# Shaping a nanobody interface on a DUF2267 protein

The target is a DUF2267 domain-containing protein from Streptomycetaceae, and the sequence shown may be just one domain of it. Its binding site spans helical residues around Ala71, Glu72, Trp92 and Leu123, the loop carrying Tyr18 and Arg19, and the chain's C-terminal tail.

Target sequence: MTISREDFLARVVERGEYRGDAEADHAARVVLALLGEHLVGGERAELAESLPETYASLLRDARPTGEALTAERFVEAVVGWIDGATPATAQWDIGAVLSTLADLAPDELIGRVLDQLPDGYDLLFGHPLPA

The binder is a 121-residue nanobody, numbered sequentially along its chain.

Starting design: QVQLVESGGGLVQAGDSLRLSCAASGLTFSRVDMGWFRQAPGREREFVASIGALGGSTYGTDSVKGRFAISRDNAKNTMYLQMNSLKPEDTAVYYCAAEVVENRYDTKYYWGQGTQVTVSS

A model of the two together, with the target as the first chain:
């Protein structure tokens, strides 16, 4: 059974320590849509299988833009879609979303996803809070 | 607890080079924007250079451009400042600084104790 929208969002809220669901939902939508634009092949569809339909469609339906952004430029892209964000808080938001996704997806799939992305994306999948 | 420890300062002559290091602990280094500041006696602490958490974005004040280079090694939790063509005007205590997002809504700045750089003419 795929995790529910509500349970996925609750995990993102917890990891990002968001004050409310709306900010976490927006961060998840921005991050997952941008990630989908940078993935090709079957890994994108496989990754979407770990997500509830609300968020899975953002990955699955993204149109790849050719060359993937560097990790730094990915952070800058997220800053552009979140009001009041800085690179530091954008990286926090990215971590809250992508670490949740990484826990839900098979480890070997995450490895294949990282292999198709530029160096540094492994850092973007890190939990925002210290271990 | 967050700790930043500078090293590599010393007494050198004008034209010499030094490499400063800032070792960080108690934080997730790859998520922390880092910088160097300096303070000469009787003057305000001034910005020298900064580097983004992922290492791609660097910035330096005009007085050090072309002479100082900031870098970081996230595997070693260490930031560096390579200082070339040192001038007496570069004499100061150099401080490492870190911008840490403590939670989604709270950003704190942490400072090291400083390392003395003295450039004699």

All structures and changes in binding described here are computed, not measured.

At the start, the binder's Arg31 in CDR1 hydrogen-bonds to the backbone of the target's tail, and Leu54 in CDR2 rests against target Ala71, Glu72 and Leu123. In CDR3, Arg104 lies against target Tyr18 and Trp92 and forms a salt bridge with Asp93. Its neighbor Tyr105 contacts target Tyr18, Arg19 and Glu23, hydrogen-bonding to the Arg19 backbone and to Glu23.

Every substitution is in the binder, and each variant is built on the running best, initially the starting design.

## The binding loops across the site

Asp33Tyr/Gly52Tyr/Arg104Pro is a predicted loss for binding. Originally, Asp33 in CDR1 only grazes target Ala88, and Gly52 in CDR2 has no steady partner. The variant adds aromatic rings at both positions while removing the salt bridge to target Asp93. It yields no reliable model of the complex, and the loss cannot be assigned to any one substitution.

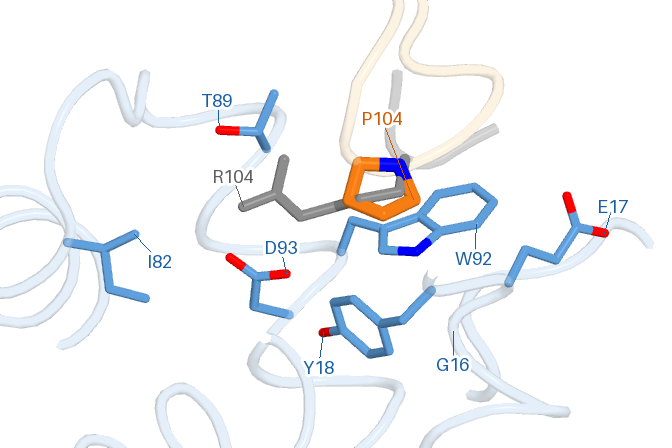
Arg104Pro near target Tyr18, Trp92 and Asp93, with the old side chain in gray, the new one in orange and target residues in blue. Each close-up shows one of several predicted models, with close polar atoms joined by dashes; a bond that most other predictions lack is treated as absent in the text.

Against the running best, the Thr28Arg/Leu54Met/Tyr105Phe variant loses on predicted affinity. Thr28 in CDR1, which brushes target Pro130, becomes long and charged, and Leu54 becomes more flexible. Tyr105 gives up its hydroxyl, and with it the side chain's ability to hydrogen-bond. That is a plausible cost, but the placement is again uncertain and the substitutions are not separated.

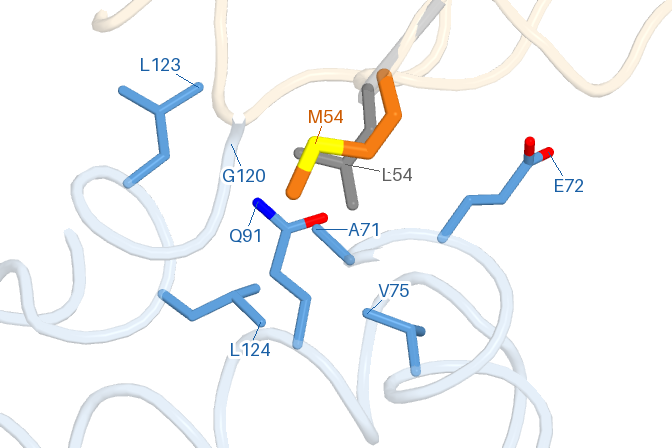
Leu54Met beside target Ala71, Glu72 and Leu123.

With Leu54Trp alone, predicted binding goes down. A broad indole replaces the leucine that lay against target Ala71, Glu72 and Leu123. The model does not settle on a binding position, so there are no new contacts to explain the result.

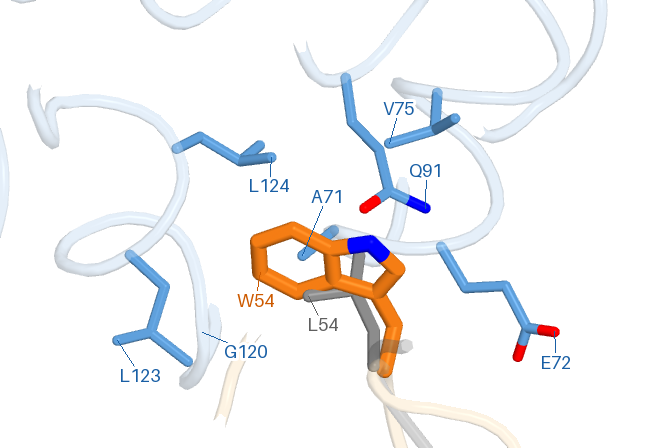
Leu54Trp among target Ala71, Glu72, Val75 and Leu123.

Arg104Pro by itself is a computed loss for binding. Proline restricts the backbone and cannot form a salt bridge with target Asp93. Nothing appears to make up for that here, although the complex is too uncertain to confirm this reading. The starting design remains the running best.

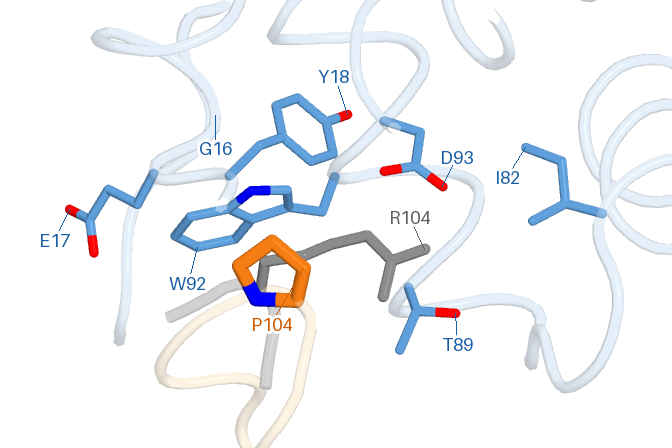
Arg104Pro with target Tyr18, Trp92 and Asp93.

## CDR1 and CDR2 on the helical face

Against the running best, Asp33Tyr/Gly52Tyr/Leu54Trp wins on predicted affinity by a wide margin. Tyr33 meets target Pro87, and Tyr52 fills previously unused space against Glu72, Val75 and Pro87. Trp54 keeps the leucine's partners, extends to target Val75, Gln91, Gly120 and Leu124, and hydrogen-bonds to Glu72. Elsewhere, the binder's Thr58 and Glu99 gain hydrogen bonds to target Glu76 and Thr86, respectively.

Aromatic rings suit such a surface because they cover nonpolar side chains while offering polar groups to residues at its edge. Since Trp54 alone was unfavorable, it seems to need one or both tyrosines. All three substitutions are carried forward.

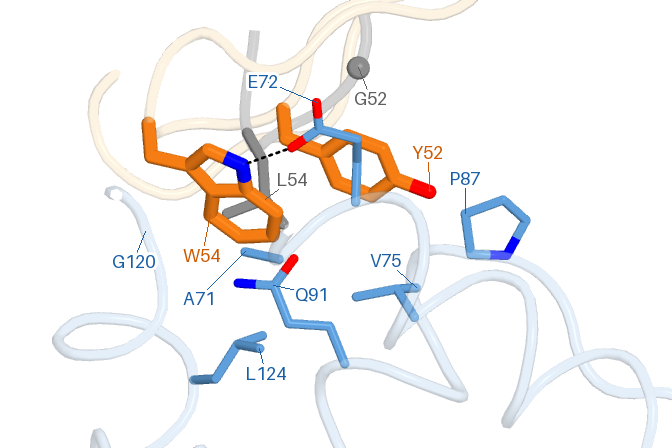
Leu54Trp and Gly52Tyr against target Ala71, Glu72, Val75, Pro87 and Leu124.

## CDR3 and the target's tail

When Arg104Pro is made in this background, predicted binding falls steeply. Proline still touches target Tyr18 and Trp92 and adds Glu17, but the salt bridge to Asp93 is gone. The binder's Tyr105 also loses its hydrogen bond and packing with target Glu23, suggesting that the disturbance spreads along the loop. Arginine stays.

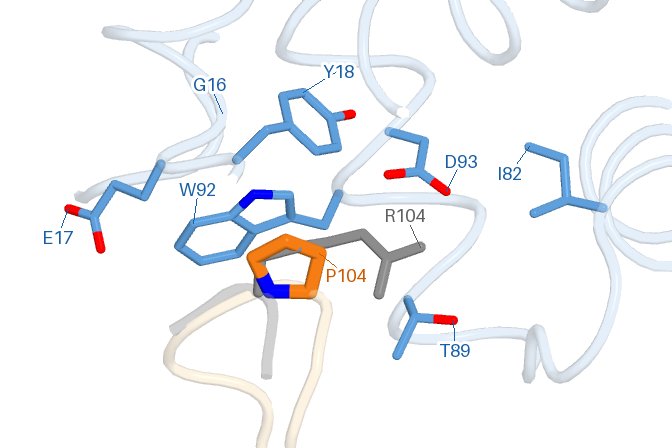
Arg104Pro near target Glu17, Tyr18, Trp92 and Asp93.

Glu102Tyr is a predicted gain for binding. This CDR3 glutamate only skims target Trp92, and the tyrosine makes similarly slight contact with Trp92 and Pro130. The clearer changes are in CDR1: Thr28 forms a backbone-to-backbone hydrogen bond with target Ala131, and Arg31 lies against Leu129. Some contacts disappear, including the binder's hydrogen bonds from Arg31 to the Pro128 backbone and from Thr58 to Glu76. The ring may act indirectly, helping the tail settle against the binder. This variant becomes the running best.

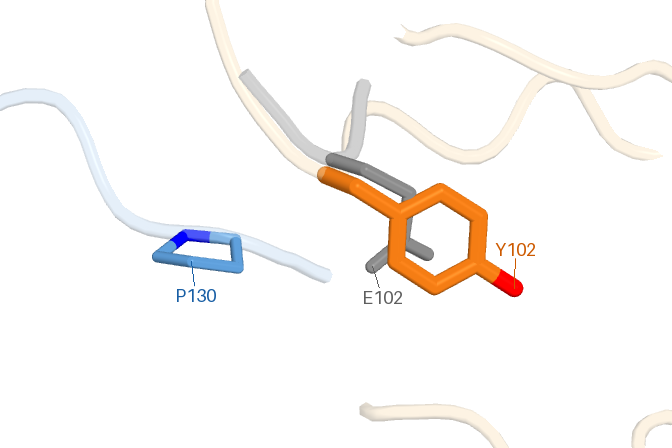
Glu102Tyr beside target Pro130.

Against the running best, the Leu27Val variant roughly ties on computed affinity. Either side chain at this CDR1 position only grazes target Ala131, so shortening it probably removes little that matters. Leucine is retained.

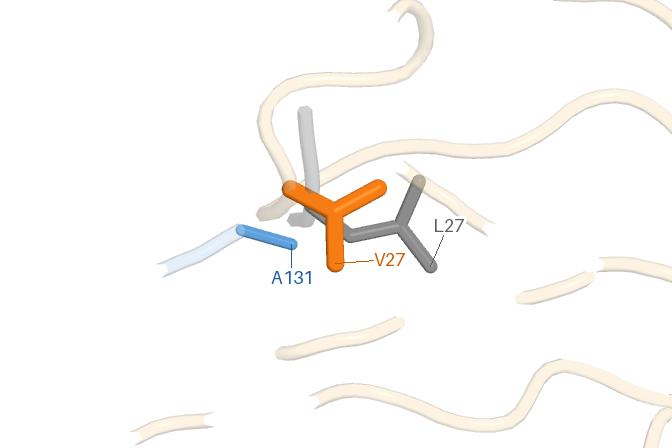
Leu27Val near target Ala131.

With Tyr105Leu, predicted binding goes down. Leucine keeps contact with target Arg19 but loses Tyr18 and Glu23, along with the hydrogen bonds to Glu23 and the Arg19 backbone. New packing by the binder's Asn103 and Arg104 does not offset this. The pocket appears to favor a long aromatic side chain with a polar tip, so Tyr105 stays.

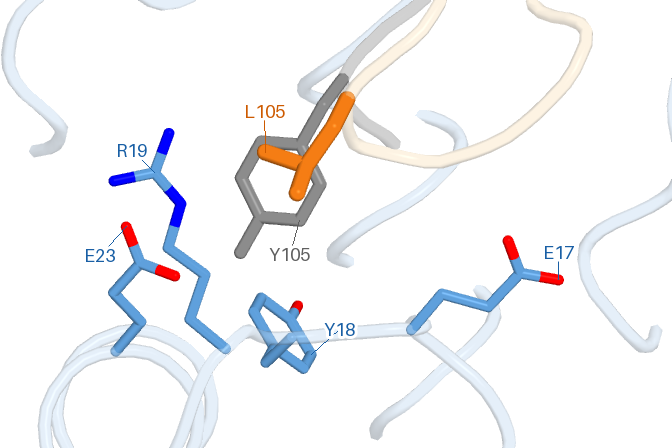
Tyr105Leu among target Tyr18, Arg19 and Glu23.

## CDR2 beside target Val75 and Pro87

Tyr52Leu is a large predicted loss for binding. The tyrosine spans target Glu72, Val75 and Pro87, whereas leucine leaves Val75 and Pro87 and meets Ala71, Glu72 and Gln91. The binder's Trp54 loses its contact with Ala71 and its hydrogen bond to Glu72, which bonds instead to binder Tyr33 and Ser50. Even Thr28 loses its hydrogen bond to the tail. Tyr52, which is kept, therefore seems to position its neighbors as well as supply contact of its own.

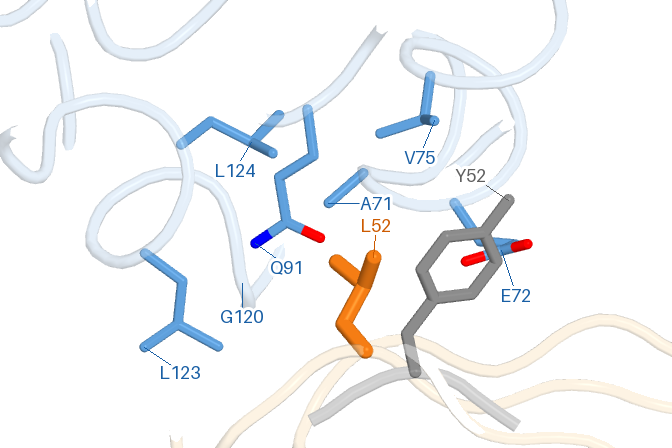
Tyr52Leu near target Ala71, Glu72, Val75 and Gln91.

## CDR3 around target Trp92

Against the running best, Asn103Thr comes out about level in predicted affinity. Both small polar residues make only glancing contact with target Glu17 and Trp92, consistent with a position that contributes little directly. Asparagine remains.

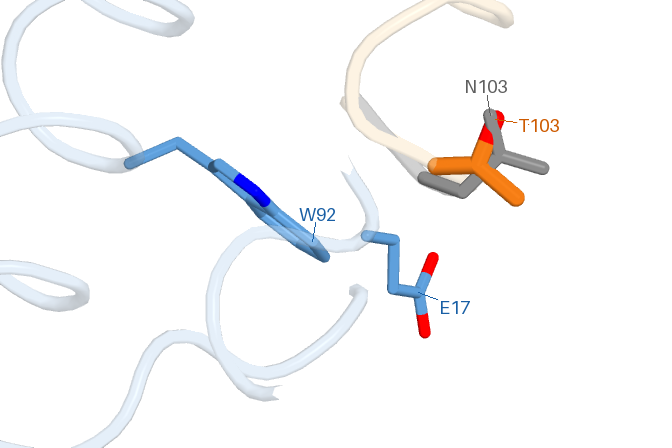
Asn103Thr near target Glu17 and Trp92.

With Tyr102Val, computed binding goes down. Valine, like tyrosine, only brushes target Trp92 and Pro130. However, the binder's Arg31 and Val101 lose their hydrogen bonds to the backbones of target Pro130 and Ala131, respectively, although Val101 gains contact with Thr89. Tyrosine thus outperforms both glutamate and valine, which suggests that its ring supports the tail in a way that removing the charge alone does not. Tyr102 is kept.

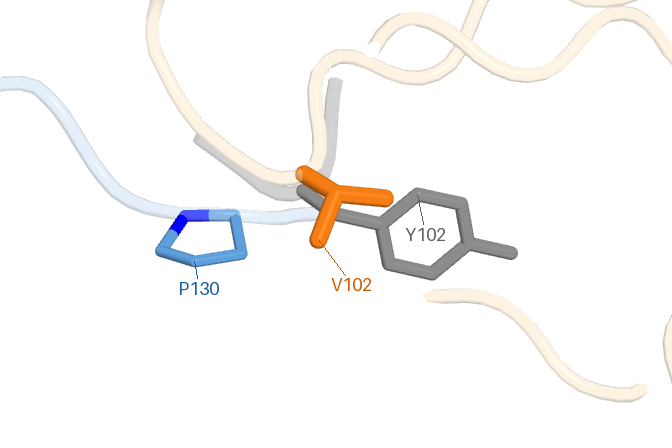
Tyr102Val beside target Pro130.

Arg104Pro, now made with Tyr102 present, is a predicted gain for binding. The salt bridge to target Asp93 is again lost, but proline nestles against Gly16, Glu17, Tyr18 and Trp92, and this time the binder's Tyr105 keeps its hydrogen bond to Glu23. Binder Val101 gains packing with target Thr89 while losing its backbone bond to Ala131, and Tyr102 closes onto Pro130.

This background differs only at position 102 from the one in which proline caused a steep loss. Tyr102 may favor a loop shape that proline can stiffen without displacing Tyr105. The variant becomes the running best.

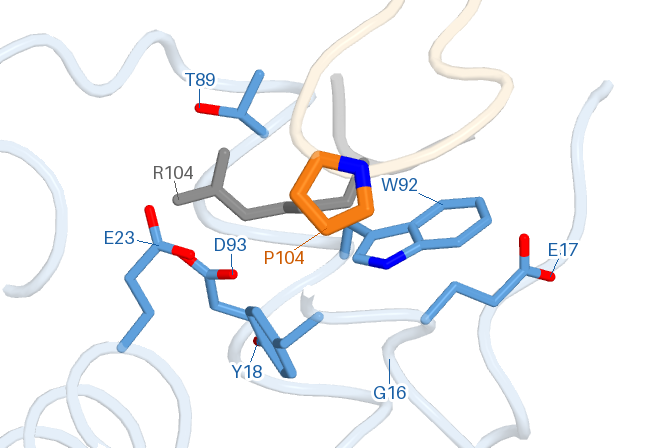
Arg104Pro with target Gly16, Glu17, Tyr18, Glu23 and Trp92.

## CDR2 and CDR3 together

Against the running best, Trp54Phe/Pro104Leu/Tyr105His loses heavily on predicted affinity. Phe54 covers much the same surface as tryptophan but lacks the ring NH, and the hydrogen bond to target Glu72 disappears. Leu104 keeps target Tyr18 and Trp92 but trades Gly16 and Glu17 for Thr89. His105 still hydrogen-bonds to target Glu23, yet loses Tyr18 and the bond to the Arg19 backbone. Binder Val32 and Tyr102 also lose packing against the tail. Any of these changes could contribute, and none of the substitutions is kept.

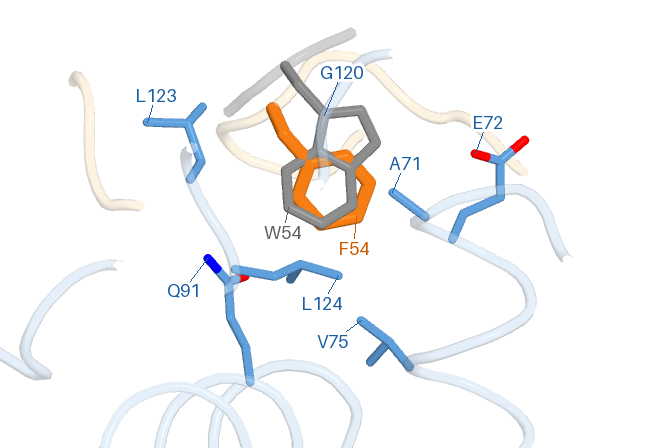
Trp54Phe against target Ala71, Glu72, Val75 and Leu123.

## CDR1 along the tail

With Arg31Thr, predicted binding drops sharply. Arginine lies along target Leu129 and Ala131 and hydrogen-bonds to the Pro130 backbone, while threonine scarcely reaches Ala131. A long side chain ending in hydrogen-bond donors appears well matched to this exposed stretch of backbone, and Arg31 stays.

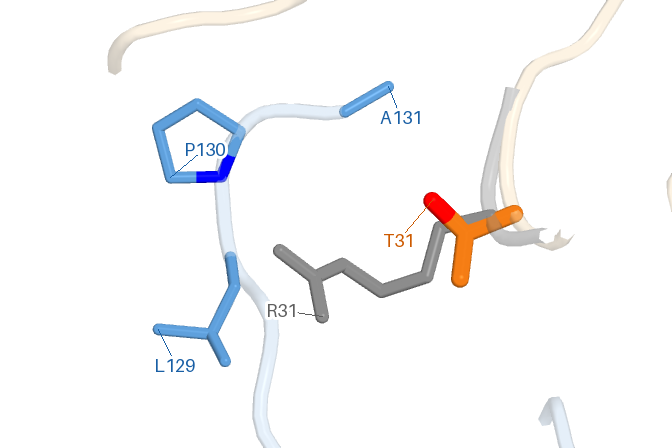
Arg31Thr beside target Leu129, Pro130 and Ala131.

## What the target favors

The best design overall is Asp33Tyr/Gly52Tyr/Leu54Trp/Glu102Tyr/Arg104Pro. It is predicted to bind far better than the start, and its interface is modelled with confidence.

Final design: QVQLVESGGGLVQAGDSLRLSCAASGLTFSRVYMGWFRQAPGREREFVASIYAWGGSTYGTDSVKGRFAISRDNAKNTMYLQMNSLKPEDTAVYYCAAEVVYNPYDTKYYWGQGTQVTVSS

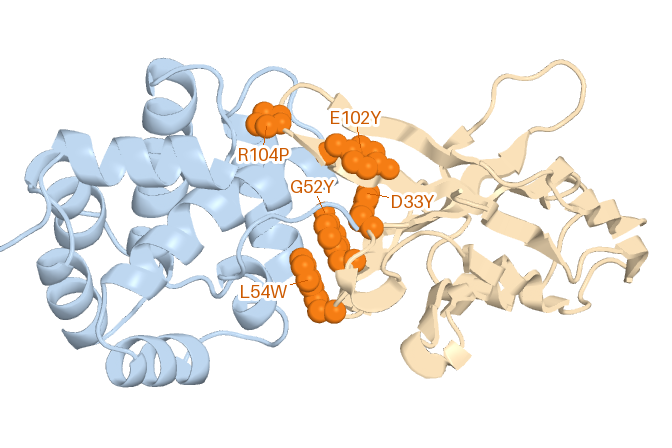
The final complex, with the target in pale blue, the binder in pale orange and side chains that differ from the start as orange spheres.

On the helical face, the predictions favor an aromatic cluster: binder Tyr33 and Tyr52 over target Pro87, with Trp54 reaching toward Leu123 and Leu124 and hydrogen-bonding to Glu72. For the target's tail, they favor a long donor side chain, Arg31, supported by the ring of Tyr102. At target Arg19 and Glu23, they favor the reach and hydroxyl of Tyr105. Proline at binder position 104 suits the surface around target Tyr18 and Trp92, but only in the background containing Tyr102. Binder positions 27 and 103 tolerate the conservative substitutions tried.

The predictions argue against shortening Arg31, replacing the tyrosines at 52, 102 or 105 with aliphatic residues, and introducing Trp54 or Pro104 without their supporting neighbors.